The target is UPF0102 protein AZKH_3739 from Betaproteobacteria: MREEKGNTGAGIVDPARGAKQARGKAAEMLAERFLSSRGVTTIARNVRCRGGEVDLICFDRGAVVFVEVRLRTNPRFGGAAASITATKRRRIELAARWWLYGAGRRHAERPCRFDAILLSSLDEDGIDWIRGAFDACFA

The starting binder is a nanobody, numbered sequentially along its chain: QVQLQESGGGLVQAGGSLRLSCKASGITSNIRIMTWYRQAPGKERELVALILRSGMPFTVDSVKGRFTISRDNVQNTVYLEMNNLKPEDTAVYYCNAADLARQRDYWGQGTQVTVSS

Here is the predicted structure of the unmutated complex.
Amino acid sequence: MREEKGNTGAGIVDPARGAKQARGKAAEMLAERFLSSRGVTTIARNVRCRGGEVDLICFDRGAVVFVEVRLRTNPRFGGAAASITATKRRRIELAARWWLYGAGRRHAERPCRFDAILLSSLDEDGIDWIRGAFDACFA
Amino acid sequence: QVQLQESGGGLVQAGGSLRLSCKASGITSNIRIMTWYRQAPGKERELVALILRSGMPFTVDSVKGRFTISRDNVQNTVYLEMNNLKPEDTAVYYCNAADLARQRDYWGQGTQVTVSS
Repeated sequence: MREEKGNTGAGIVDPARGAKQARGKAAEMLAERFLSSRGVTTIARNVRCRGGEVDLICFDRGAVVFVEVRLRTNPRFGGAAASITATKRRRIELAARWWLYGAGRRHAERPCRFDAILLSSLDEDGIDWIRGAFDACFA
Repeated sequence: QVQLQESGGGLVQAGGSLRLSCKASGITSNIRIMTWYRQAPGKERELVALILRSGMPFTVDSVKGRFTISRDNVQNTVYLEMNNLKPEDTAVYYCNAADLARQRDYWGQGTQVTVSS
């Protein structure tokens, strides 16, 4: 065996990738439901391009809203909203631009904004919605 | 510290139905998400359905409309009702429980579902 076989414990079966996928999907479902209950409708999900990605693209009272969904696994750092890194911001902006030039071009003249949904747990009580989590990228 | 016991698998003809159960025991207070996965021979384990403690469900597109996940939080049991079964659904079905506070996943030993044509 060229790879290490000890990555998977006997009582805890990998694939860790599968379990991470389930958590990410749950977080997106909660974020979408939360936003929907507040009149923010999802128009696209999981938009990816080379070098960029955005979790949700939504419509809110005339604006196109690009939403990053984060599940915090370390509650020690509760103010993590400011932790959207410059690299992550640029990836989101790239995906937003890509979408507006293609599938979303009918929305290209709308005002846009970038929001974050931060979940401290996989329930509705742990949702923190940060409108305008970073500066507008198009004007 | 969490034990999962799947049951309800078996052999069924195409078009038939089965109901899987996954009972969680032990210290379950921090289990927020319970998930069904399946693994067909020669394939990777794949997500089938999940349910949050709130009862909010999700199923993947390939089984949407045929499989229903539900949860009894009092008994810490999750159910997967599988209708209109197809040979492609043949797999070992595994239950997973996620404890996010302790960053741990727990897995059952699986239950075989075999759908004959």

All structures and mutation effects here are computed predictions, not measurements.

Can I order L52R/R104F/D105E without worrying about losing binding? No, predicted binding drops sharply, and the variant cannot be placed reliably on the target. In the starting binder, L52 touches target L30, D105 forms a salt bridge with target R23, and R104 has no steady partner. Putting a charge at a hydrophobic contact is one plausible cause. The parent sequence, meaning the best design so far, stays unchanged.

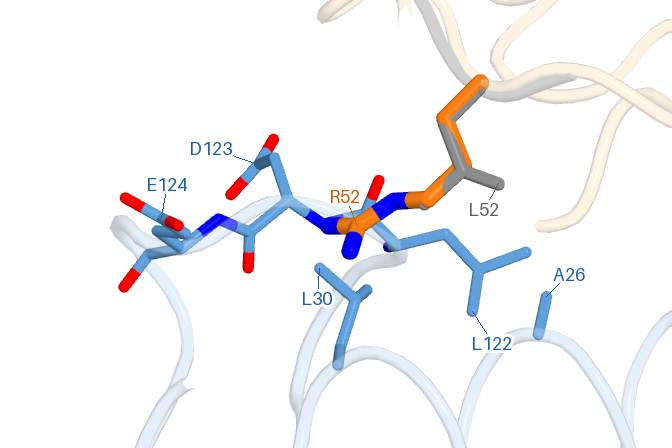
L52R is overlaid on the parent pose near target A26 and L30, with the old side chain gray, the new one orange and target residues blue. Here and below, any dashes link polar atoms that lie close in one sampled model; the text counts only contacts that most of the models share.

Does R32G/I33F/L52S raise binding? It doesn't; predicted binding falls steeply, with no convincing complex. In the parent sequence, R32 pairs with target D123, I33 rests against target A22 and L122, and L52 meets target L30. Removing a charge and resizing two hydrophobic side chains may disturb too much at once.

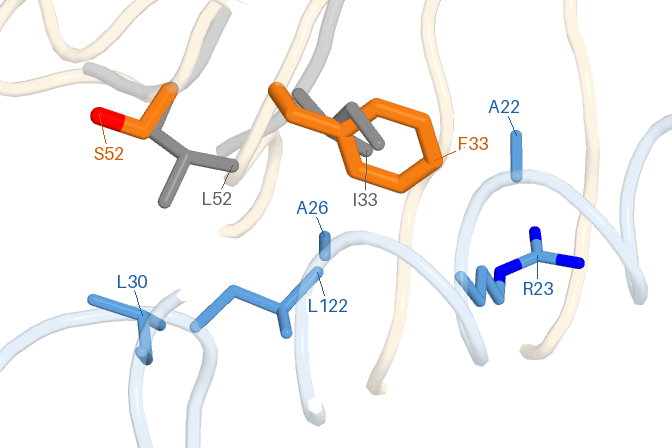
I33F/L52S is overlaid on the parent pose beside target A22, L30 and L122.

Would the A98Y variant bind more weakly than the parent sequence, or more strongly? More strongly, according to the prediction. In the binder's CDR3 loop, alanine only grazes target R23, whereas tyrosine lies against it, a common arrangement for an aromatic ring and an arginine. Binder R32, L47 and L50 also gain contacts, while binder L100 lets go of target R23 and L122. A98Y is carried forward.

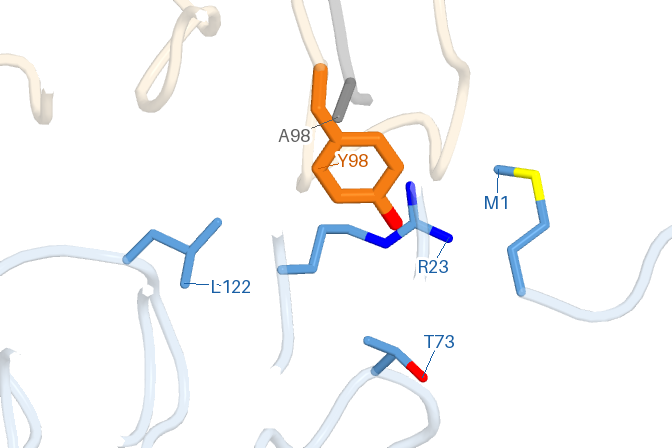
A98Y is shown with target R23, T73 and L122.

Does the M56L variant bind less well than the parent sequence? No, it is predicted to bind about as well. In CDR2, methionine spans target M29, L30 and R33, while the shorter leucine keeps only M29. That extra reach appears dispensable, but with no gain, the mutation is not kept.

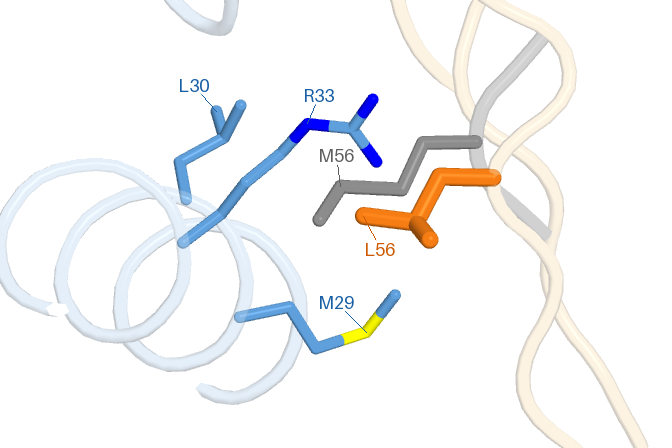
M56L is shown with target M29, L30 and R33.

If P57A/Y98T were made, would you call the result a stronger or weaker binder? Neither; the prediction is comparable to before. Binder position 57 only brushes target M29 either way. Threonine at 98 still meets target R23, and binder L100 regains target R23 and L122, perhaps making up for the missing ring. The parent sequence stays.

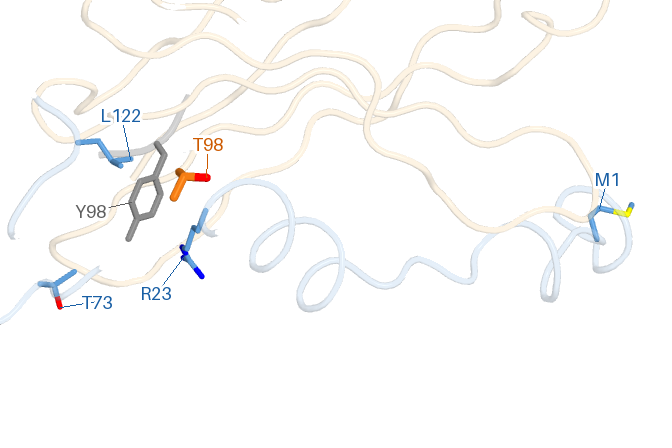
Y98T is shown with target R23, T73 and L122.

Can I order Y98R/R102K and expect to keep binding? No, a large drop is predicted, and no dependable pose emerges. Binder R102 has no steady contact to lose, so suspicion falls on Y98R, which would put a positive charge beside target R23.

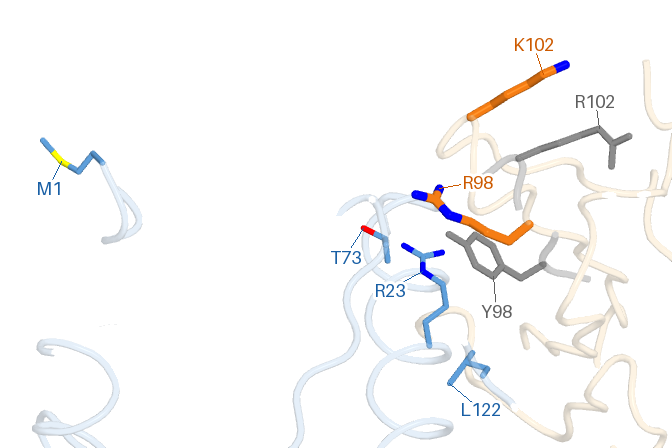
Y98R/R102K is shown with target R23, T73 and L122.

Does R32K/S54V raise binding? It does, in the prediction. The lysine in CDR1 preserves arginine's salt bridge with target D123 and its contact with target L122. In CDR2, S54 has no steady partner, while valine skims target L30, R33 and D123, and nearby binder L52 picks up target A26. These small differences don't reveal which mutation helps. Both join the parent sequence.

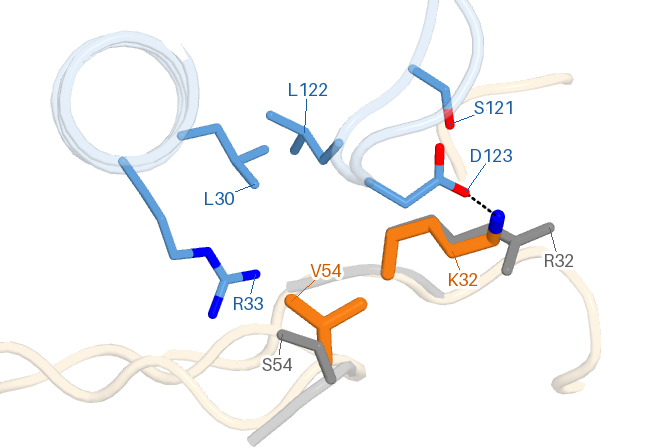
R32K/S54V is shown with target L30, R33, L122 and D123.

Would L52F/M56F/D105E bind more weakly than the parent sequence, or more strongly? More weakly, as modelled, so it is set aside. Binder F52 adds target M29, F56 loses target L30, and E105 touches target A19 instead of pairing with target R23. The pose also shifts. Either the bulkier rings or the lost salt bridge could be responsible.

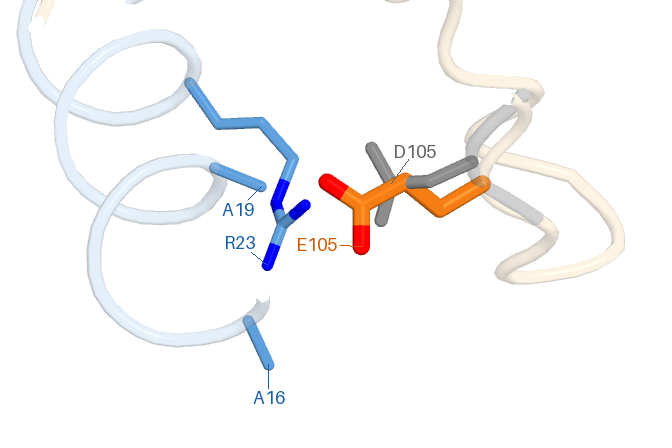
D105E is shown with target A16, A19 and R23.

Does the L50K variant bind less well than the parent sequence? Yes, far less well in the prediction, which finds no reliable pose. Binder L50, in CDR2, sits among target A22, K25 and M29. Lysine would presumably bury a charge there, next to another lysine. With only one mutation in this step, the loss belongs to position 50, and leucine stays.

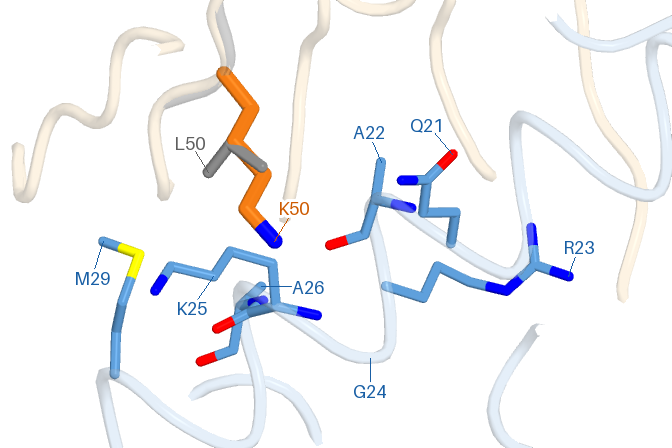
L50K is overlaid on the parent pose among target A22, K25 and M29.

If I33L/L100P/Q103D were made, would you call the result stronger or weaker? Stronger, by prediction. In CDR1, leucine keeps isoleucine's contacts with target A22 and L122 and extends to R23 and A26. In CDR3, proline touches target S121 as leucine did. Binder D103 trades glutamine's hydrogen bond to the target T73 backbone for a salt bridge with target R23. Closer fit and charge pairing may both contribute, and all three mutations are carried forward.

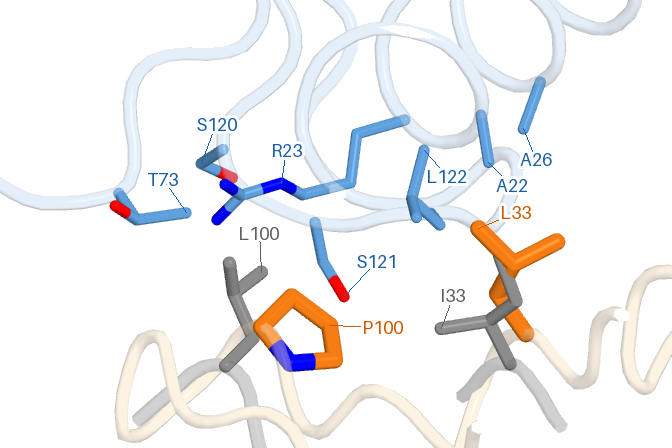
I33L/L100P is shown with target A22, R23, A26, S121 and L122.

Can I order S29E/M56L/F58S without worrying about losing binding? Yes, binding is expected to hold steady. Binder position 29 has no steady contact before or after. In CDR2, L56 gives up target L30 and S58 gives up target K25, but both still touch target M29, which may be enough. The parent sequence is unchanged.

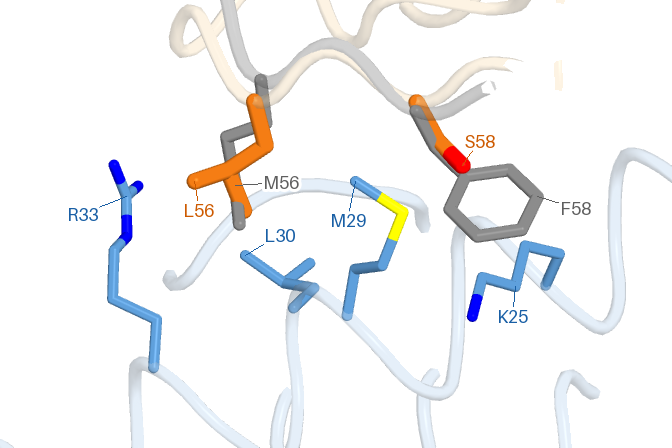
M56L/F58S is shown with target K25, M29, L30 and R33.

Does M56L/F58S alone raise binding? It doesn't; predicted binding is flat, and the pair is not kept. This time L56 retains all of methionine's partners, S58 again touches only target M29, and binder L52 loses target L30. The matching result suggests that S29E matters little.

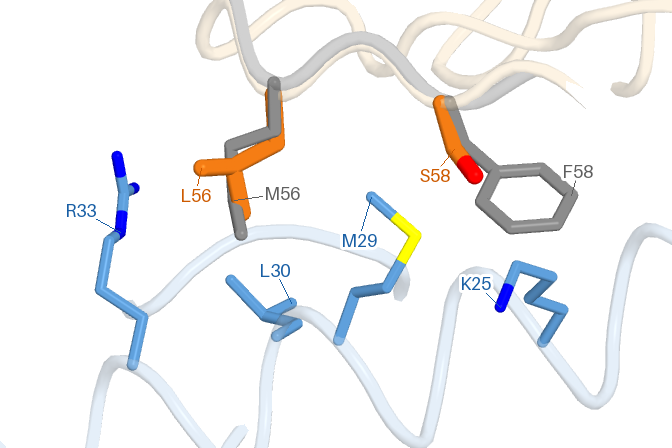
M56L/F58S appears beside target K25, M29, L30 and R33.

Would N30G/F58S bind more weakly than the parent sequence, or more strongly? Probably neither; the predictions are roughly equal, so the parent sequence stays. Binder position 30, in CDR1, makes no steady contact either way, and S58 again drops target K25 while keeping M29. The ring at 58 looks optional.

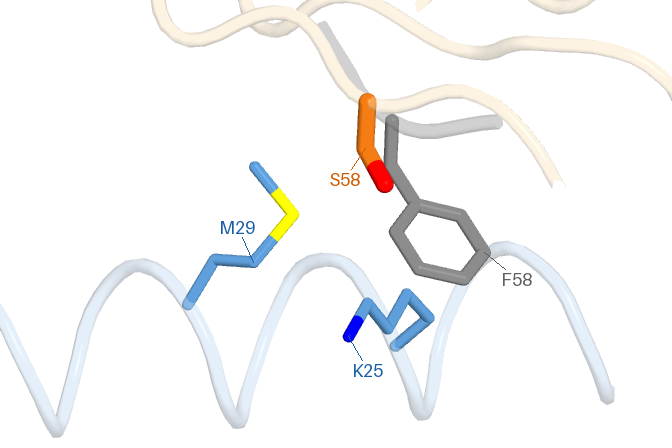
F58S is shown with target K25 and M29.

Does T35L/Y98P/D103A bind less well than the parent sequence? Yes, it is predicted to, and it is dropped. Binder position 35 only grazes target A22 either way. However, P98 and A103 lose their steady contacts, including the packing and salt bridge at target R23. Binder framework residues Y37 and E44 lose contacts too. Releasing R23 is a likely contributor.

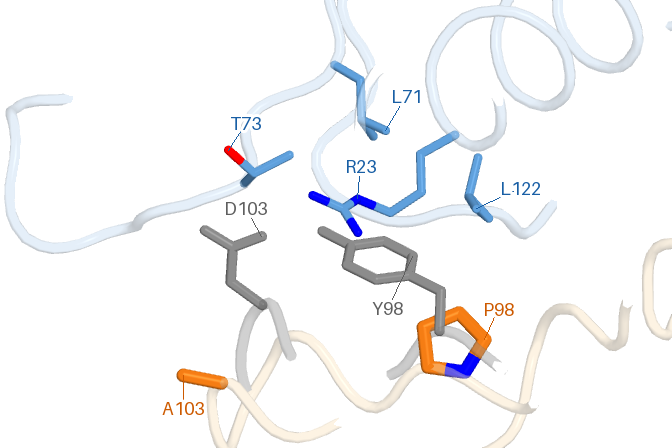
Y98P/D103A is shown with target R23, T73 and L122.

If L33F/L52R were made, would you call the result stronger or weaker? Much weaker, as computed, with no trustworthy pose. Both binder leucines lie against target A26 and L122, where a large ring may not fit and a charge would be poorly solvated. Neither mutation is tried alone, so the blame cannot be divided. The leucines stay.

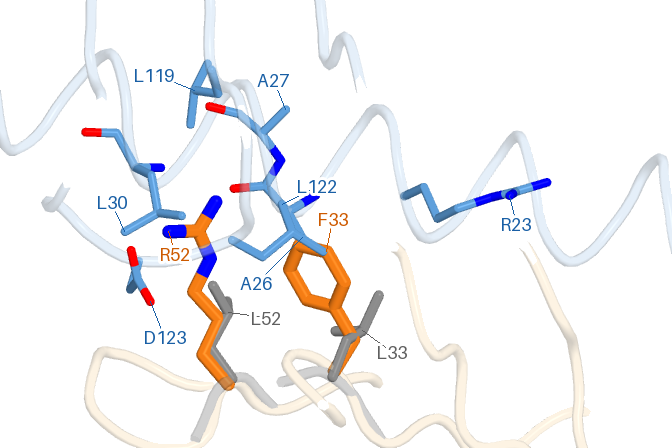
L33F/L52R is overlaid on the parent pose near target A26, L30 and L122.

Can I order L52M/M56S/Y98K and expect to keep binding? No, predicted binding plunges and no reliable complex forms, so the parent sequence stands. Binder L52 and M56 normally cover hydrophobic surface around target L30, and Y98 rests on target R23. As with Y98R, charge repulsion is plausible, though the CDR2 mutations could also hurt.

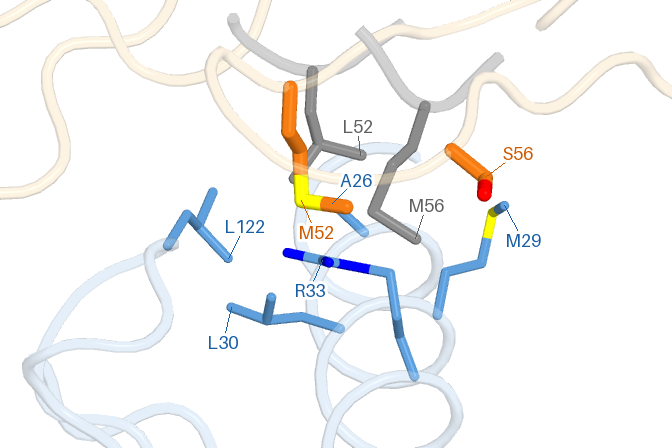
L52M/M56S is shown with target A26, M29, L30 and R33.

Does K32I/Y98N/D103E raise binding? It doesn't; it lowers predicted binding and is not kept. Binder I32 still touches target L122 but cannot pair with target D123. N98 keeps target R23 but loses L122, and E103, despite its charge, no longer bridges to R23. The pose shifts as well. The missing salt bridges offer a reasonable explanation.

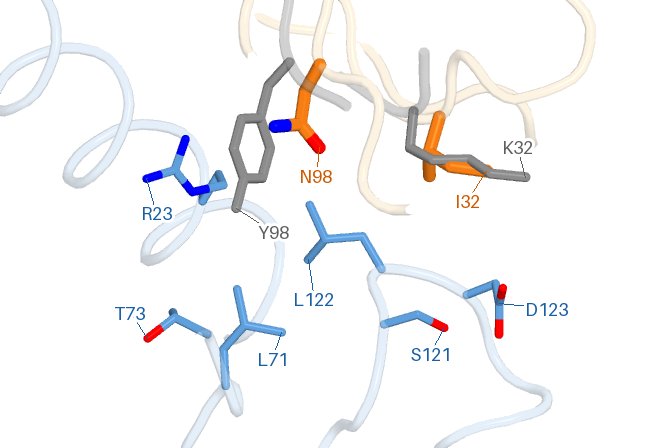
K32I/Y98N is shown with target R23, L122 and D123.

Would K32N/M56Q bind more weakly than the parent sequence, or more strongly? More weakly, the prediction says, so it too is dropped. Binder N32 keeps target L122 but loses the salt bridge to target D123, and Q56 touches only target M29. M56L gives up the same reach without cost, which points toward the lost charge at 32 or glutamine's polarity at 56.

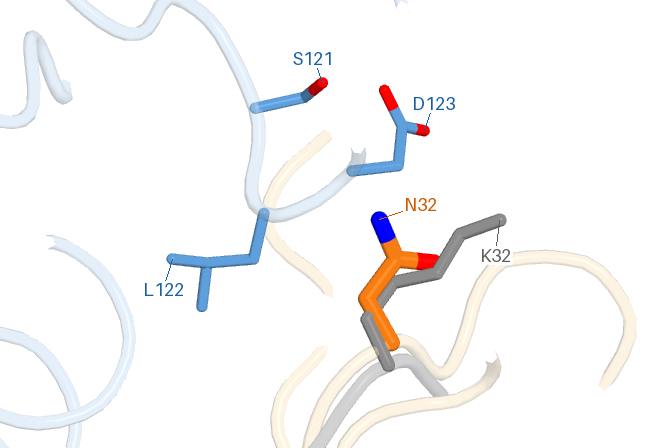
K32N is shown with target S121, L122 and D123.

The best design carries R32K/I33L/S54V/A98Y/L100P/Q103D and is predicted to bind far better than the start, with a confidently modelled interface: QVQLQESGGGLVQAGGSLRLSCKASGITSNIKLMTWYRQAPGKERELVALILRVGMPFTVDSVKGRFTISRDNVQNTVYLEMNNLKPEDTAVYYCNAYDPARDRDYWGQGTQVTVSS

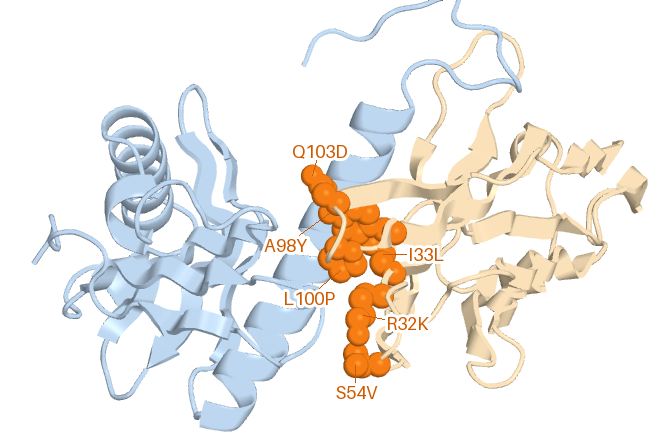
The whole complex shows the target in pale blue and the binder in pale orange, with mutated side chains as orange spheres.

For this target, the predictions favor a hydrophobic center with matched charges around it. Binder leucines at 33, 50 and 52 together cover the target's helical surface at A22, A26, M29 and L30, along with L122 in a loop. Around them, the favored design has a positive side chain at 32 for target D123, an aspartate at 103 for target R23, and a tyrosine at 98 against that same arginine, although threonine does comparably alongside P57A.

The binder's framework also takes part, though these positions are never mutated: Y37 hydrogen bonds to the backbone of target G18 and A19, E44 pairs with target R17, and L47 and W107 touch target Q21 and P15, respectively. There is room to vary binder positions 29 and 30, to use leucine at 56, and to shrink 58 to serine.

The clearest thing to avoid is lysine at binder position 50. With less certainty, because the mutations come in combinations, the predictions also disfavor positive charges at 52 or 98, phenylalanine at 33, polar side chains at 56, and mutations that give up the salt bridges to target D123 or R23.